Student: The target is ribonuclease P protein subunit rpr2 from Schizosaccharomyces: MSTKSKDQHARVSYLYQASQLLFRNVQEPTLSRHYISTAKDVSQKSVMRIHPDIKRTICKGCNSLLVPGKSCSIRFEEPSRKNPSIDRVLWICKKCAFKKRFSDKSC

The starting nanobody, numbered sequentially, is: QVQLVESGGGLVQAGGSLRLSCAASGRTDSINSMGWFRQAPGKEREFVAVVFWIYGSTDYAHSVKGRFTISRDNAKNTVYLQMNSLKPEDTAVYYCAVLVFLSYYRALYYWGQGTQVTVSS

Structure prediction before any mutation:
């Protein structure tokens, strides 16, 4: 990993951690979203991947951190004919209504 | 794999209290959050409470806020739900749930078998 690439990974990690603190501890959701947006810009300009665990906690529609009971609501979606063996848990962003789906199948 | 063992359900009069517990075993090093859902007869399963594992923060459905308290014991990988001021509307099967982050960009919910809570008027 190049020195430039290491610096950009550190910037993305810092921005994500700061976003968490701003949302959870300072209760500044607008600034939290801005930090997430900046982290995505840095990632795109550097052609780097954001870790999937981080991406799973970000609303794709508005860059809010997804925190059940605060920034998103949780709903259970019944199995369908398309997915009869899979129950689904939805995290629905309260700001923009984007739906993040999680599988609940155990293997 | 993660296995969940629930306990603590039962029959209680309105205004009473119950404490549910749920212990997680198996691949517990990647837990994001643990919590509780419930399902009353003829209704969809609904969110009740959650605790985030790393940060320890909690959240609740509006219908139970102020009456229910979720807590955890890190050493035992166990979550508890203290249910006070119980109402007949709280009657449901309560399911423990854990969200686990796995390799290959997978995140999965695992469920317990459920424990019945019945609140009589």
């Amino acid at each position: 990993m190049s020195t430039k690439s290491k610096d950009q990974h550190a910037r993305v990690s810092y921005l994500y951690q700061a976003s968490q603190l701003l949302f959870r501890n300072v209760q500044e959701p607008t600034l939290s979203r801005h930090y997430i947006s900046t982290a995505k810009d840095v990632s795109q300009k550097s052609v780097m991947r954001i870790h999937p665990d981080i991406k799973r906690t970000i609303c794709k529609g508005c860059n809010s951190l997804l925190v059940p009971g605060k920034s998103c609501s949780i709903r259970f979606e019944e199995p369908s004919r398309k997915n009869p063996s899979i129950d689904r848990v939805l995290w629905i962003c309260k700001k923009c209504a984007f739906k993040k789906r999680f599988s609940d199948k155990s293997c | 794999q993660v296995q969940l063992v629930e306990s603590g359900g039962g029959l209680v009069q309105a205004g009473g209290s119950l404490r549910l517990s749920c212990a997680a075993s198996g691949r517990t090093d990647s837990i994001n959050s643990m919590g509780w859902f419930r399902q009353a007869p003829g209704k969809e399963r609904e969110f009740v409470a959650v605790v985030f594992w790393i940060y320890g923060s909690t959240d609740y459905a509006h219908s139970v806020k102020g009456r229910f308290t979720i807590s955890r014991d890190n050493a035992k990988n166990t979550v508890y739900l203290q249910m006070n001021s119980l109402k007949p509307e709280d009657t449901a099967v309560y399911y423990c749930a854990v969200l686990v982050f796995l390799s290959y960009y997978r995140a999965l919910y695992y469920w317990g078998q459920g424990t019945q809570v019945t609140v009589s008027s």

Tutor: Every structure and binding effect here is a model prediction, not an experimental finding.

Student: True or false: a candidate with Asp59Asn and Leu108Asn would outperform the starting design.

Tutor: True, it is predicted to bind better and becomes the incumbent. In CDR2, Asp59 lay against the target's Pro68, Gly69 and Lys70, whereas Asn59 hydrogen-bonds to the Pro68 backbone and still touches Gly69. In CDR3, Leu108 rested on the target's Ser103, which Asn108 only grazes, but the neighboring Ala107 gains a backbone hydrogen bond to that serine. The replacements come together, so neither can claim the credit.

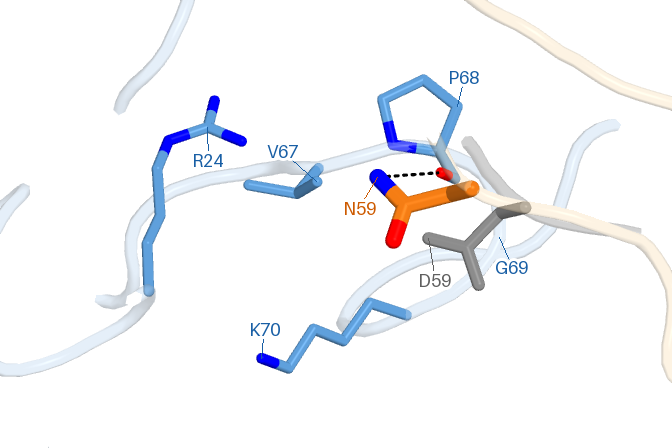
Asp59Asn near the target's Pro68, Gly69 and Lys70, with the old side chain gray, the new one orange and target residues blue. Throughout, dashed lines are the polar contacts of just the one model drawn; the text counts only contacts that most of the models share.

Student: How do Arg106Glu and Ala107Met together change affinity?

Tutor: They probably lower it, and no reliable bound structure emerges. In the incumbent's CDR3, the Arg106 backbone hydrogen-bonds to the target's Arg56, and Ala107 sits against the target's Arg56 and Phe102. Methionine may be too large there, or the charge reversal may disturb the loop.

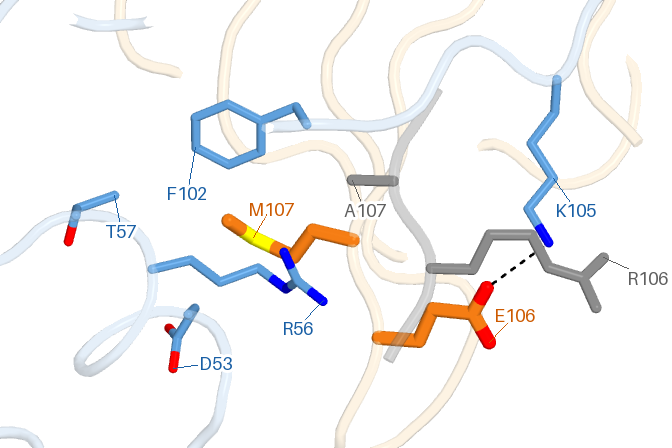
Arg106Glu and Ala107Met near the target's Arg56, Phe102 and Lys105.

Student: Can I order Asn108Gly without worrying about losing binding?

Tutor: No, predicted binding drops sharply, with no dependable pose. Asn108 only brushes the target's Ser103 and Lys105, so lost contacts explain little. Glycine may make CDR3 too flexible.

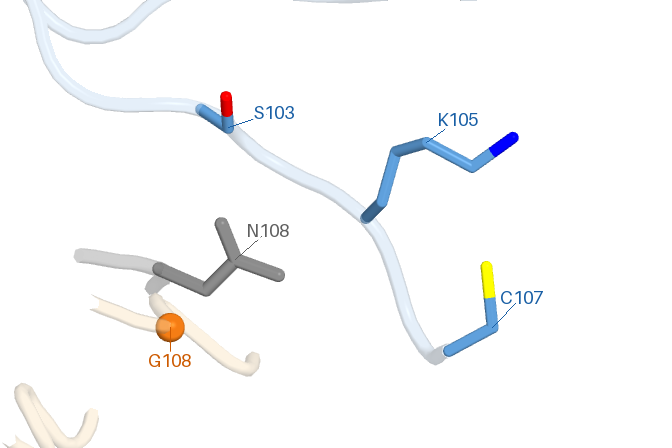
Asn108Gly overlaid on the incumbent's pose, near the target's Ser103 and Lys105.

Student: True or false: Asn59Tyr would outperform the incumbent.

Tutor: False, it is predicted to bind far worse, and its placement is uncertain. The small amide bonds to the target's Pro68 backbone and lies against Gly69. A bulky ring probably cannot fit so close to that loop.

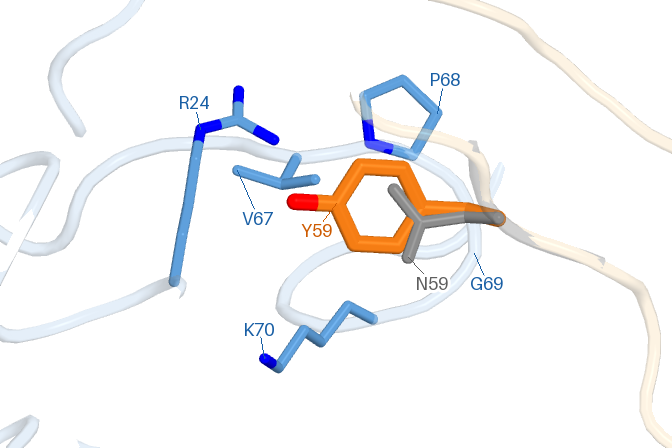
Asn59Tyr overlaid on the incumbent's pose, near the target's Pro68 and Gly69.

Student: How does Ser57Thr change affinity?

Tutor: It probably lowers it. Both hydroxyl-bearing residues hydrogen-bond from CDR2 to the target's Arg24. Elsewhere, though, the binder's Phe47 leaves the target's Ile74, and Ala107 loses its backbone bond to the target's Ser103. The extra methyl may shift how the binder sits.

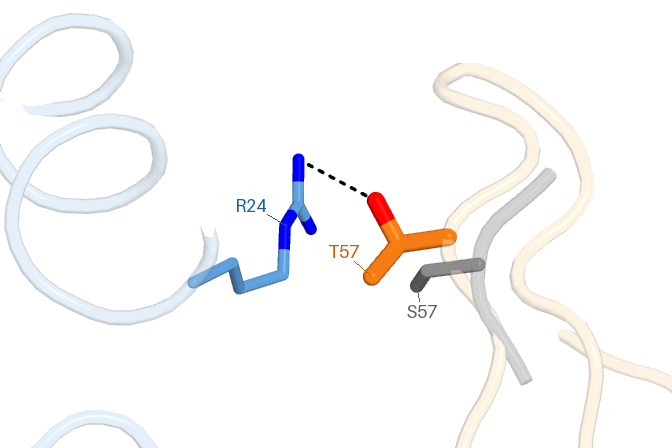
Ser57Thr beside the target's Arg24.

Student: Can I order Leu99Phe without risking binding?

Tutor: No, expect a large drop, with no convincing complex. Leu99, at the start of CDR3, nestles against the target's Trp91 and Phe102. Phenylalanine is also hydrophobic, but its rigid ring may crowd those aromatics.

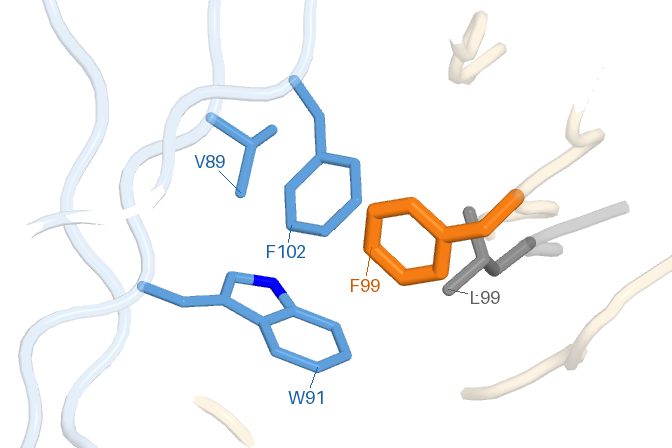
Leu99Phe near the target's Val89, Trp91 and Phe102.

Student: True or false: Tyr55Leu would outperform the incumbent.

Tutor: False, it is predicted to underperform. Leucine keeps this CDR2 position against the target's Gln20, but the binder's Phe52 and Asn59 lose touch with the target's Val67 and Gly69, respectively. The larger tyrosine may help seat the whole loop.

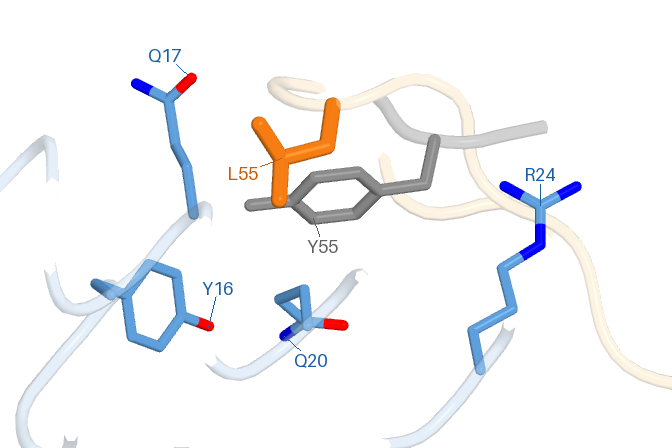
Tyr55Leu near the target's Tyr16, Gln17, Gln20 and Arg24.

Student: How does Tyr110Thr change affinity?

Tutor: It probably lowers it greatly, leaving no trustworthy pose. Tyr110, at the end of CDR3, lies against the target's Lys105. A ring can cover lysine's hydrocarbon stem and may also support its own loop, both harder jobs for a short threonine.

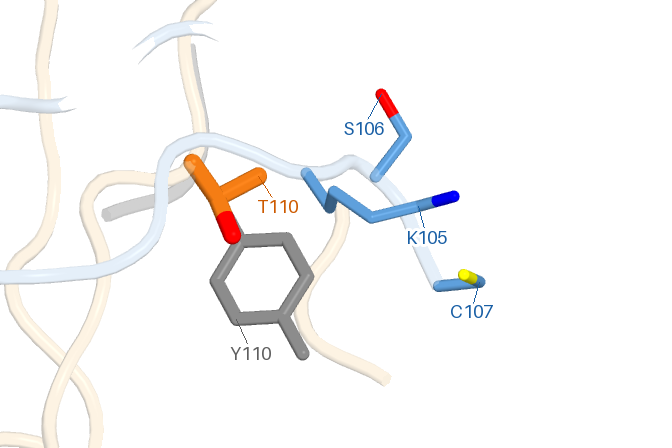
Tyr110Thr overlaid on the incumbent's pose, near the target's Lys105 and Ser106.

Student: Can I order Tyr109Phe and keep binding?

Tutor: No, predicted binding falls steeply and the pose becomes unreliable. Tyr109 in CDR3 contacts the target's Val89 and Phe102, hydrogen-bonds to its Trp91 and pairs backbones with its Ser103. Phenylalanine removes only the hydroxyl, which suggests that the bond to Trp91 is an anchor.

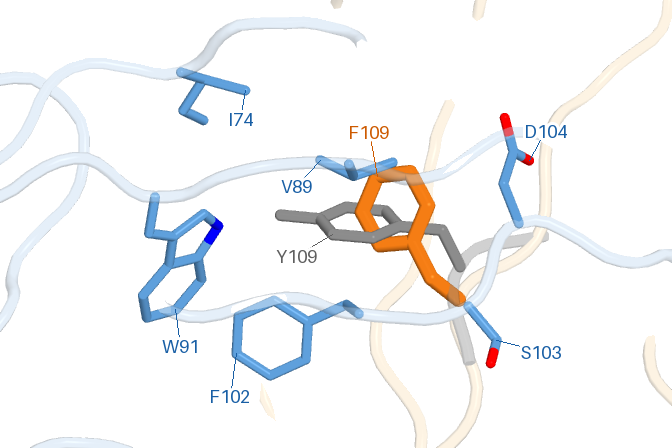
Tyr109Phe overlaid on the incumbent's pose, near the target's Val89, Trp91 and Phe102.

Student: True or false: Thr58Phe would outperform the incumbent.

Tutor: True, it is predicted to bind better and becomes the new incumbent. Neither residue at this CDR2 position touches the target consistently, so the contacts do not explain the gain.

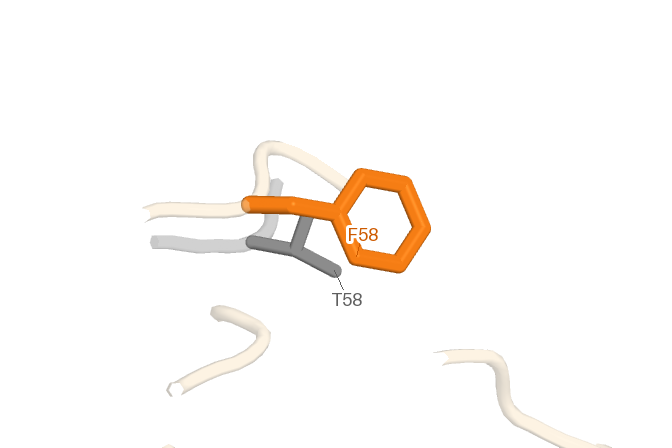
Thr58Phe, with no target residue close enough to draw.

Student: How does Tyr55Ile change affinity?

Tutor: It probably lowers it. Tyr55 now rests on the target's Gln20 and Arg24, while isoleucine scarcely reaches Gln20. The binder's Ser57 gains contact with Arg24, but its Arg106 comes near the target's Lys105, another positive charge. As with leucine, the shorter reach may be the problem.

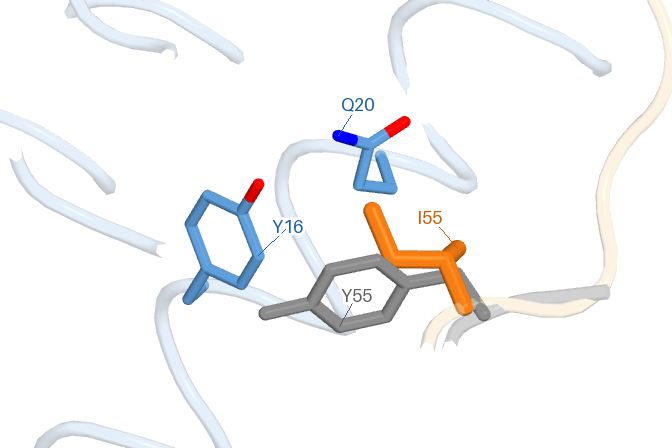
Tyr55Ile near the target's Tyr16 and Gln20, with the old binder overlaid on the new pose.

Student: Can I order Asn59Asp without losing binding?

Tutor: No, predicted binding drops a long way. Aspartate touches the target's Pro68 and Gly69, but its backbone partner for hydrogen bonding is Gly69 instead of Pro68. The binder's Glu44 also loses a salt bridge to the target's Arg75. Asparagine can donate to a backbone carbonyl and charged aspartate cannot, which may explain the preference.

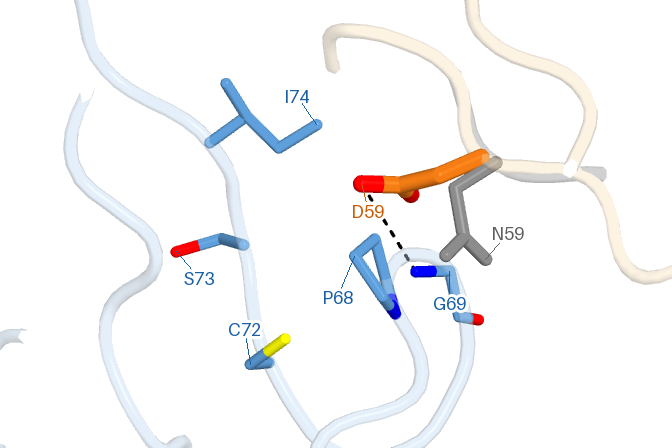
Asn59Asp near the target's Pro68 and Gly69, with the old binder overlaid on the new pose.

Student: True or false: Phe101His with Tyr109Trp would outperform the incumbent.

Tutor: False, the pair is predicted to do far worse, with no settled pose. Phe101 in CDR3 lies against the target's Asp53 and Arg56, and Tyr109 bonds to its Trp91. Tryptophan adds bulk and lacks the hydroxyl, so it is a plausible culprit, but histidine's share is unknown.

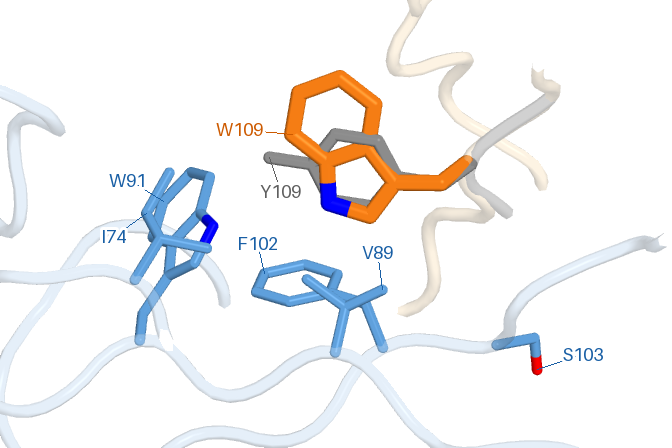
Tyr109Trp overlaid on the incumbent's pose, near the target's Val89, Trp91 and Phe102.

Student: How do Tyr55Val and Ser103Asp change affinity?

Tutor: Together they probably lower it. Valine gives up the target's Arg24 and only skims Gln20. In CDR3, the binder's Ser103 made a backbone hydrogen bond to the target's Arg56, which Asp103 hardly touches despite its opposite charge. Either loss could be responsible.

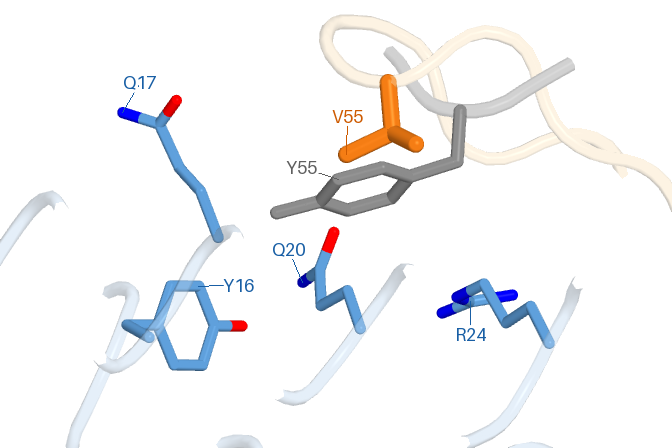
Tyr55Val near the target's Tyr16, Gln17, Gln20 and Arg24.

Student: Can I order Phe101Asn without worrying about binding?

Tutor: Yes, predicted binding improves greatly, and this candidate becomes the incumbent. Phenylalanine merely leaned on the target's Asp53 and Arg56, whereas asparagine hydrogen-bonds to both. The binder's Asn32 in CDR1 also gains a bond to Asp53, although Leu99 loses contact with the target's Trp91. This charged patch appears to prefer a small polar group to a greasy ring.

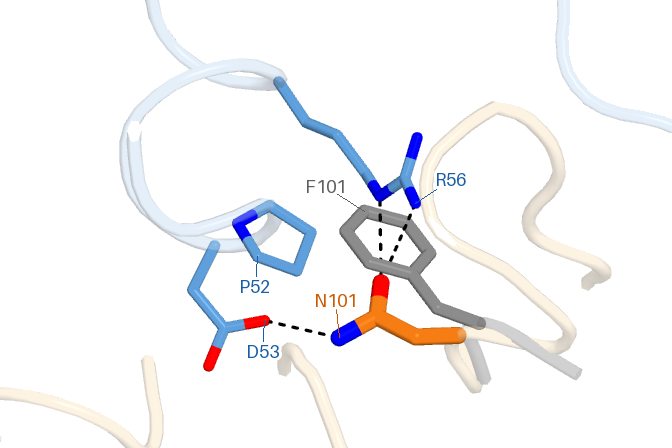
Phe101Asn near the target's Pro52, Asp53 and Arg56, with the old binder overlaid on the new pose.

Student: True or false: Val50Leu would outperform the incumbent.

Tutor: True, it is predicted to bind better and is carried forward. Both residues meet the target's Pro68 from CDR2, and the longer leucine may fill that space more fully. The binder's Ser57 and Asn59 gain hydrogen bonds to the target's Arg24, while Asn59 trades its bond to the Pro68 backbone for simple contact. That particular bond is apparently dispensable.

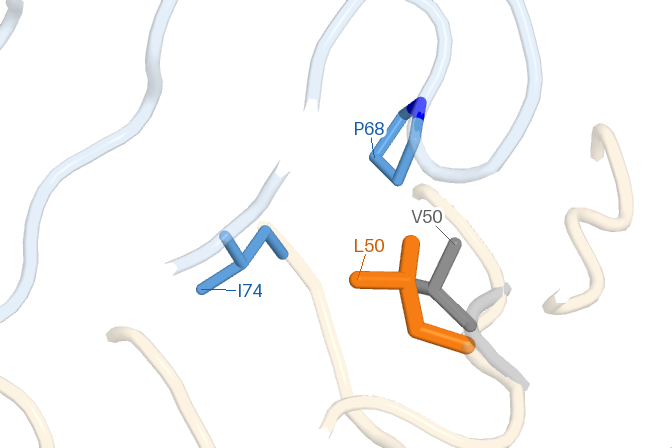
Val50Leu near the target's Pro68 and Ile74.

Student: How does Phe58Leu change affinity?

Tutor: It probably leaves it unchanged, so the incumbent stays. Position 58 now hydrogen-bonds to the target's Arg24 through its backbone, which either residue can do. The ring itself seems unnecessary.

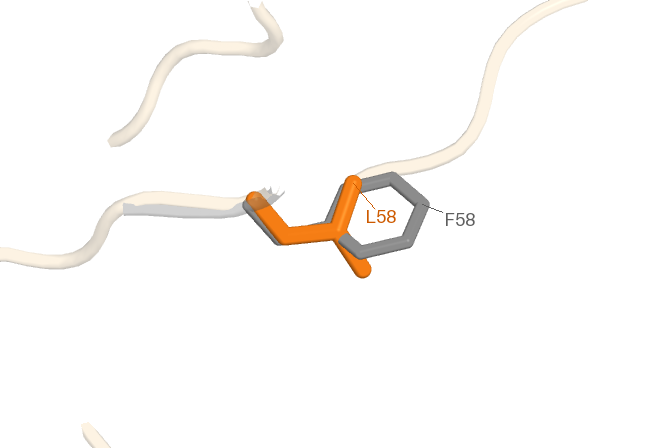
Phe58Leu, with no target residue close enough to draw.

Student: Can I order Ile54Ala without sacrificing binding?

Tutor: Yes, predicted binding holds steady, though the incumbent is kept. The binder's Ile54 in CDR2 touches the target's His51, Asp53 and Ile54, while alanine reaches only Asp53. The binder's Ser57 also loses its bond to the target's Arg24. These contacts seem to contribute little.

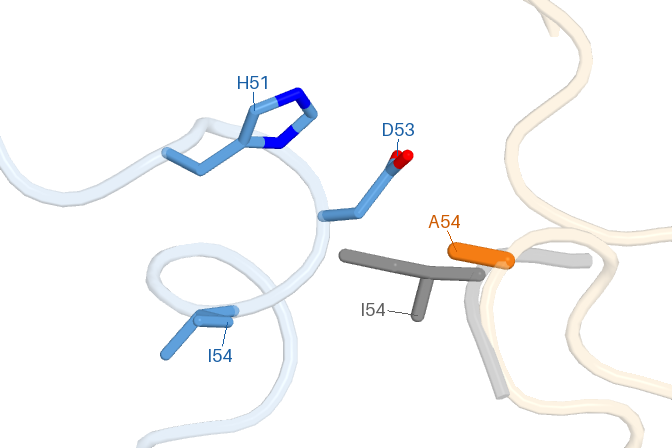
The binder's Ile54Ala near the target's His51, Asp53 and Ile54.

Student: True or false: Asn101Thr would outperform the incumbent.

Tutor: False, the two are predicted to tie, so Asn101 stays. Threonine keeps the hydrogen bond to the target's Asp53, loses the one to Arg56 and adds contact with Pro52. A small polar partner for Asp53 may be what matters most.

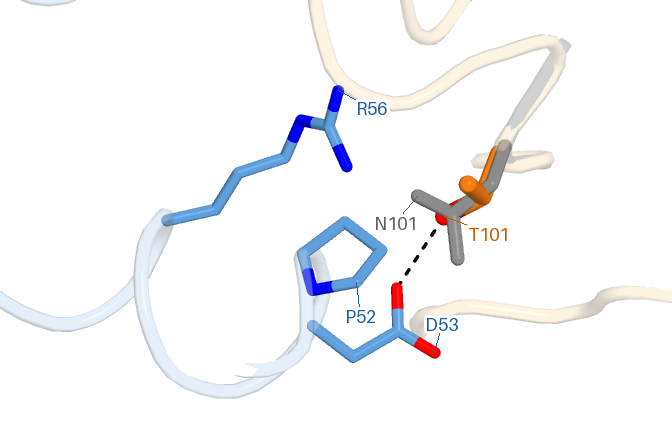
Asn101Thr near the target's Pro52, Asp53 and Arg56.

Student: Which design is best overall?

Tutor: The one carrying Val50Leu, Thr58Phe, Asp59Asn, Phe101Asn and Leu108Asn, which has a confidently modelled interface and is predicted to bind far better than the start: QVQLVESGGGLVQAGGSLRLSCAASGRTDSINSMGWFRQAPGKEREFVALVFWIYGSFNYAHSVKGRFTISRDNAKNTVYLQMNSLKPEDTAVYYCAVLVNLSYYRANYYWGQGTQVTVSS

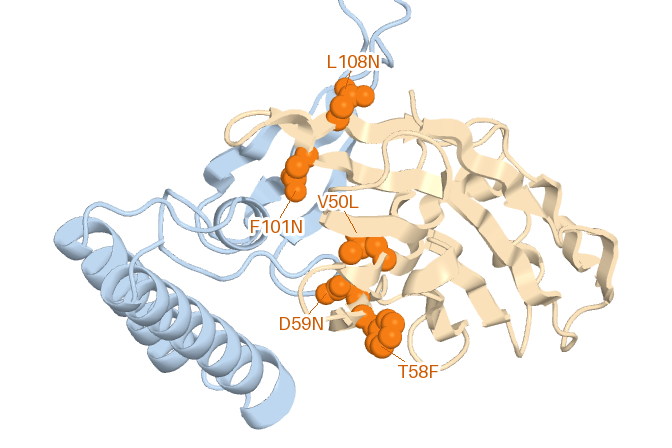
The final complex, with the target pale blue, the binder pale orange and side chains that differ from the start as orange spheres.

Student: So what does this target want from a binder?

Tutor: The predictions favor a close fit to its hydrophobic strand surface. The binder's Leu99 and Tyr109 cover the target's Val89, Trp91 and Phe102, with the tyrosine hydroxyl retained, while framework residues Phe37, Phe47 and Trp111 cover the target's Ile74 and Phe76. At the target's Asp53 and Arg56, they favor a small polar residue at binder position 101, either asparagine or threonine.

Around the target's Pro68 and Arg24, they favor leucine at binder position 50, serine at 57 and a neutral amide at 59. Tyrosine is preferred at 55, where it finally contacts the target's Ser13, Tyr16 and Gln17. Position 58 accepts phenylalanine or leucine, and 54 tolerates alanine.

They argue against phenylalanine at 99 or 109, tyrosine or aspartate at 59, glycine at 108, and trading the tyrosines at 55 and 110 for smaller side chains.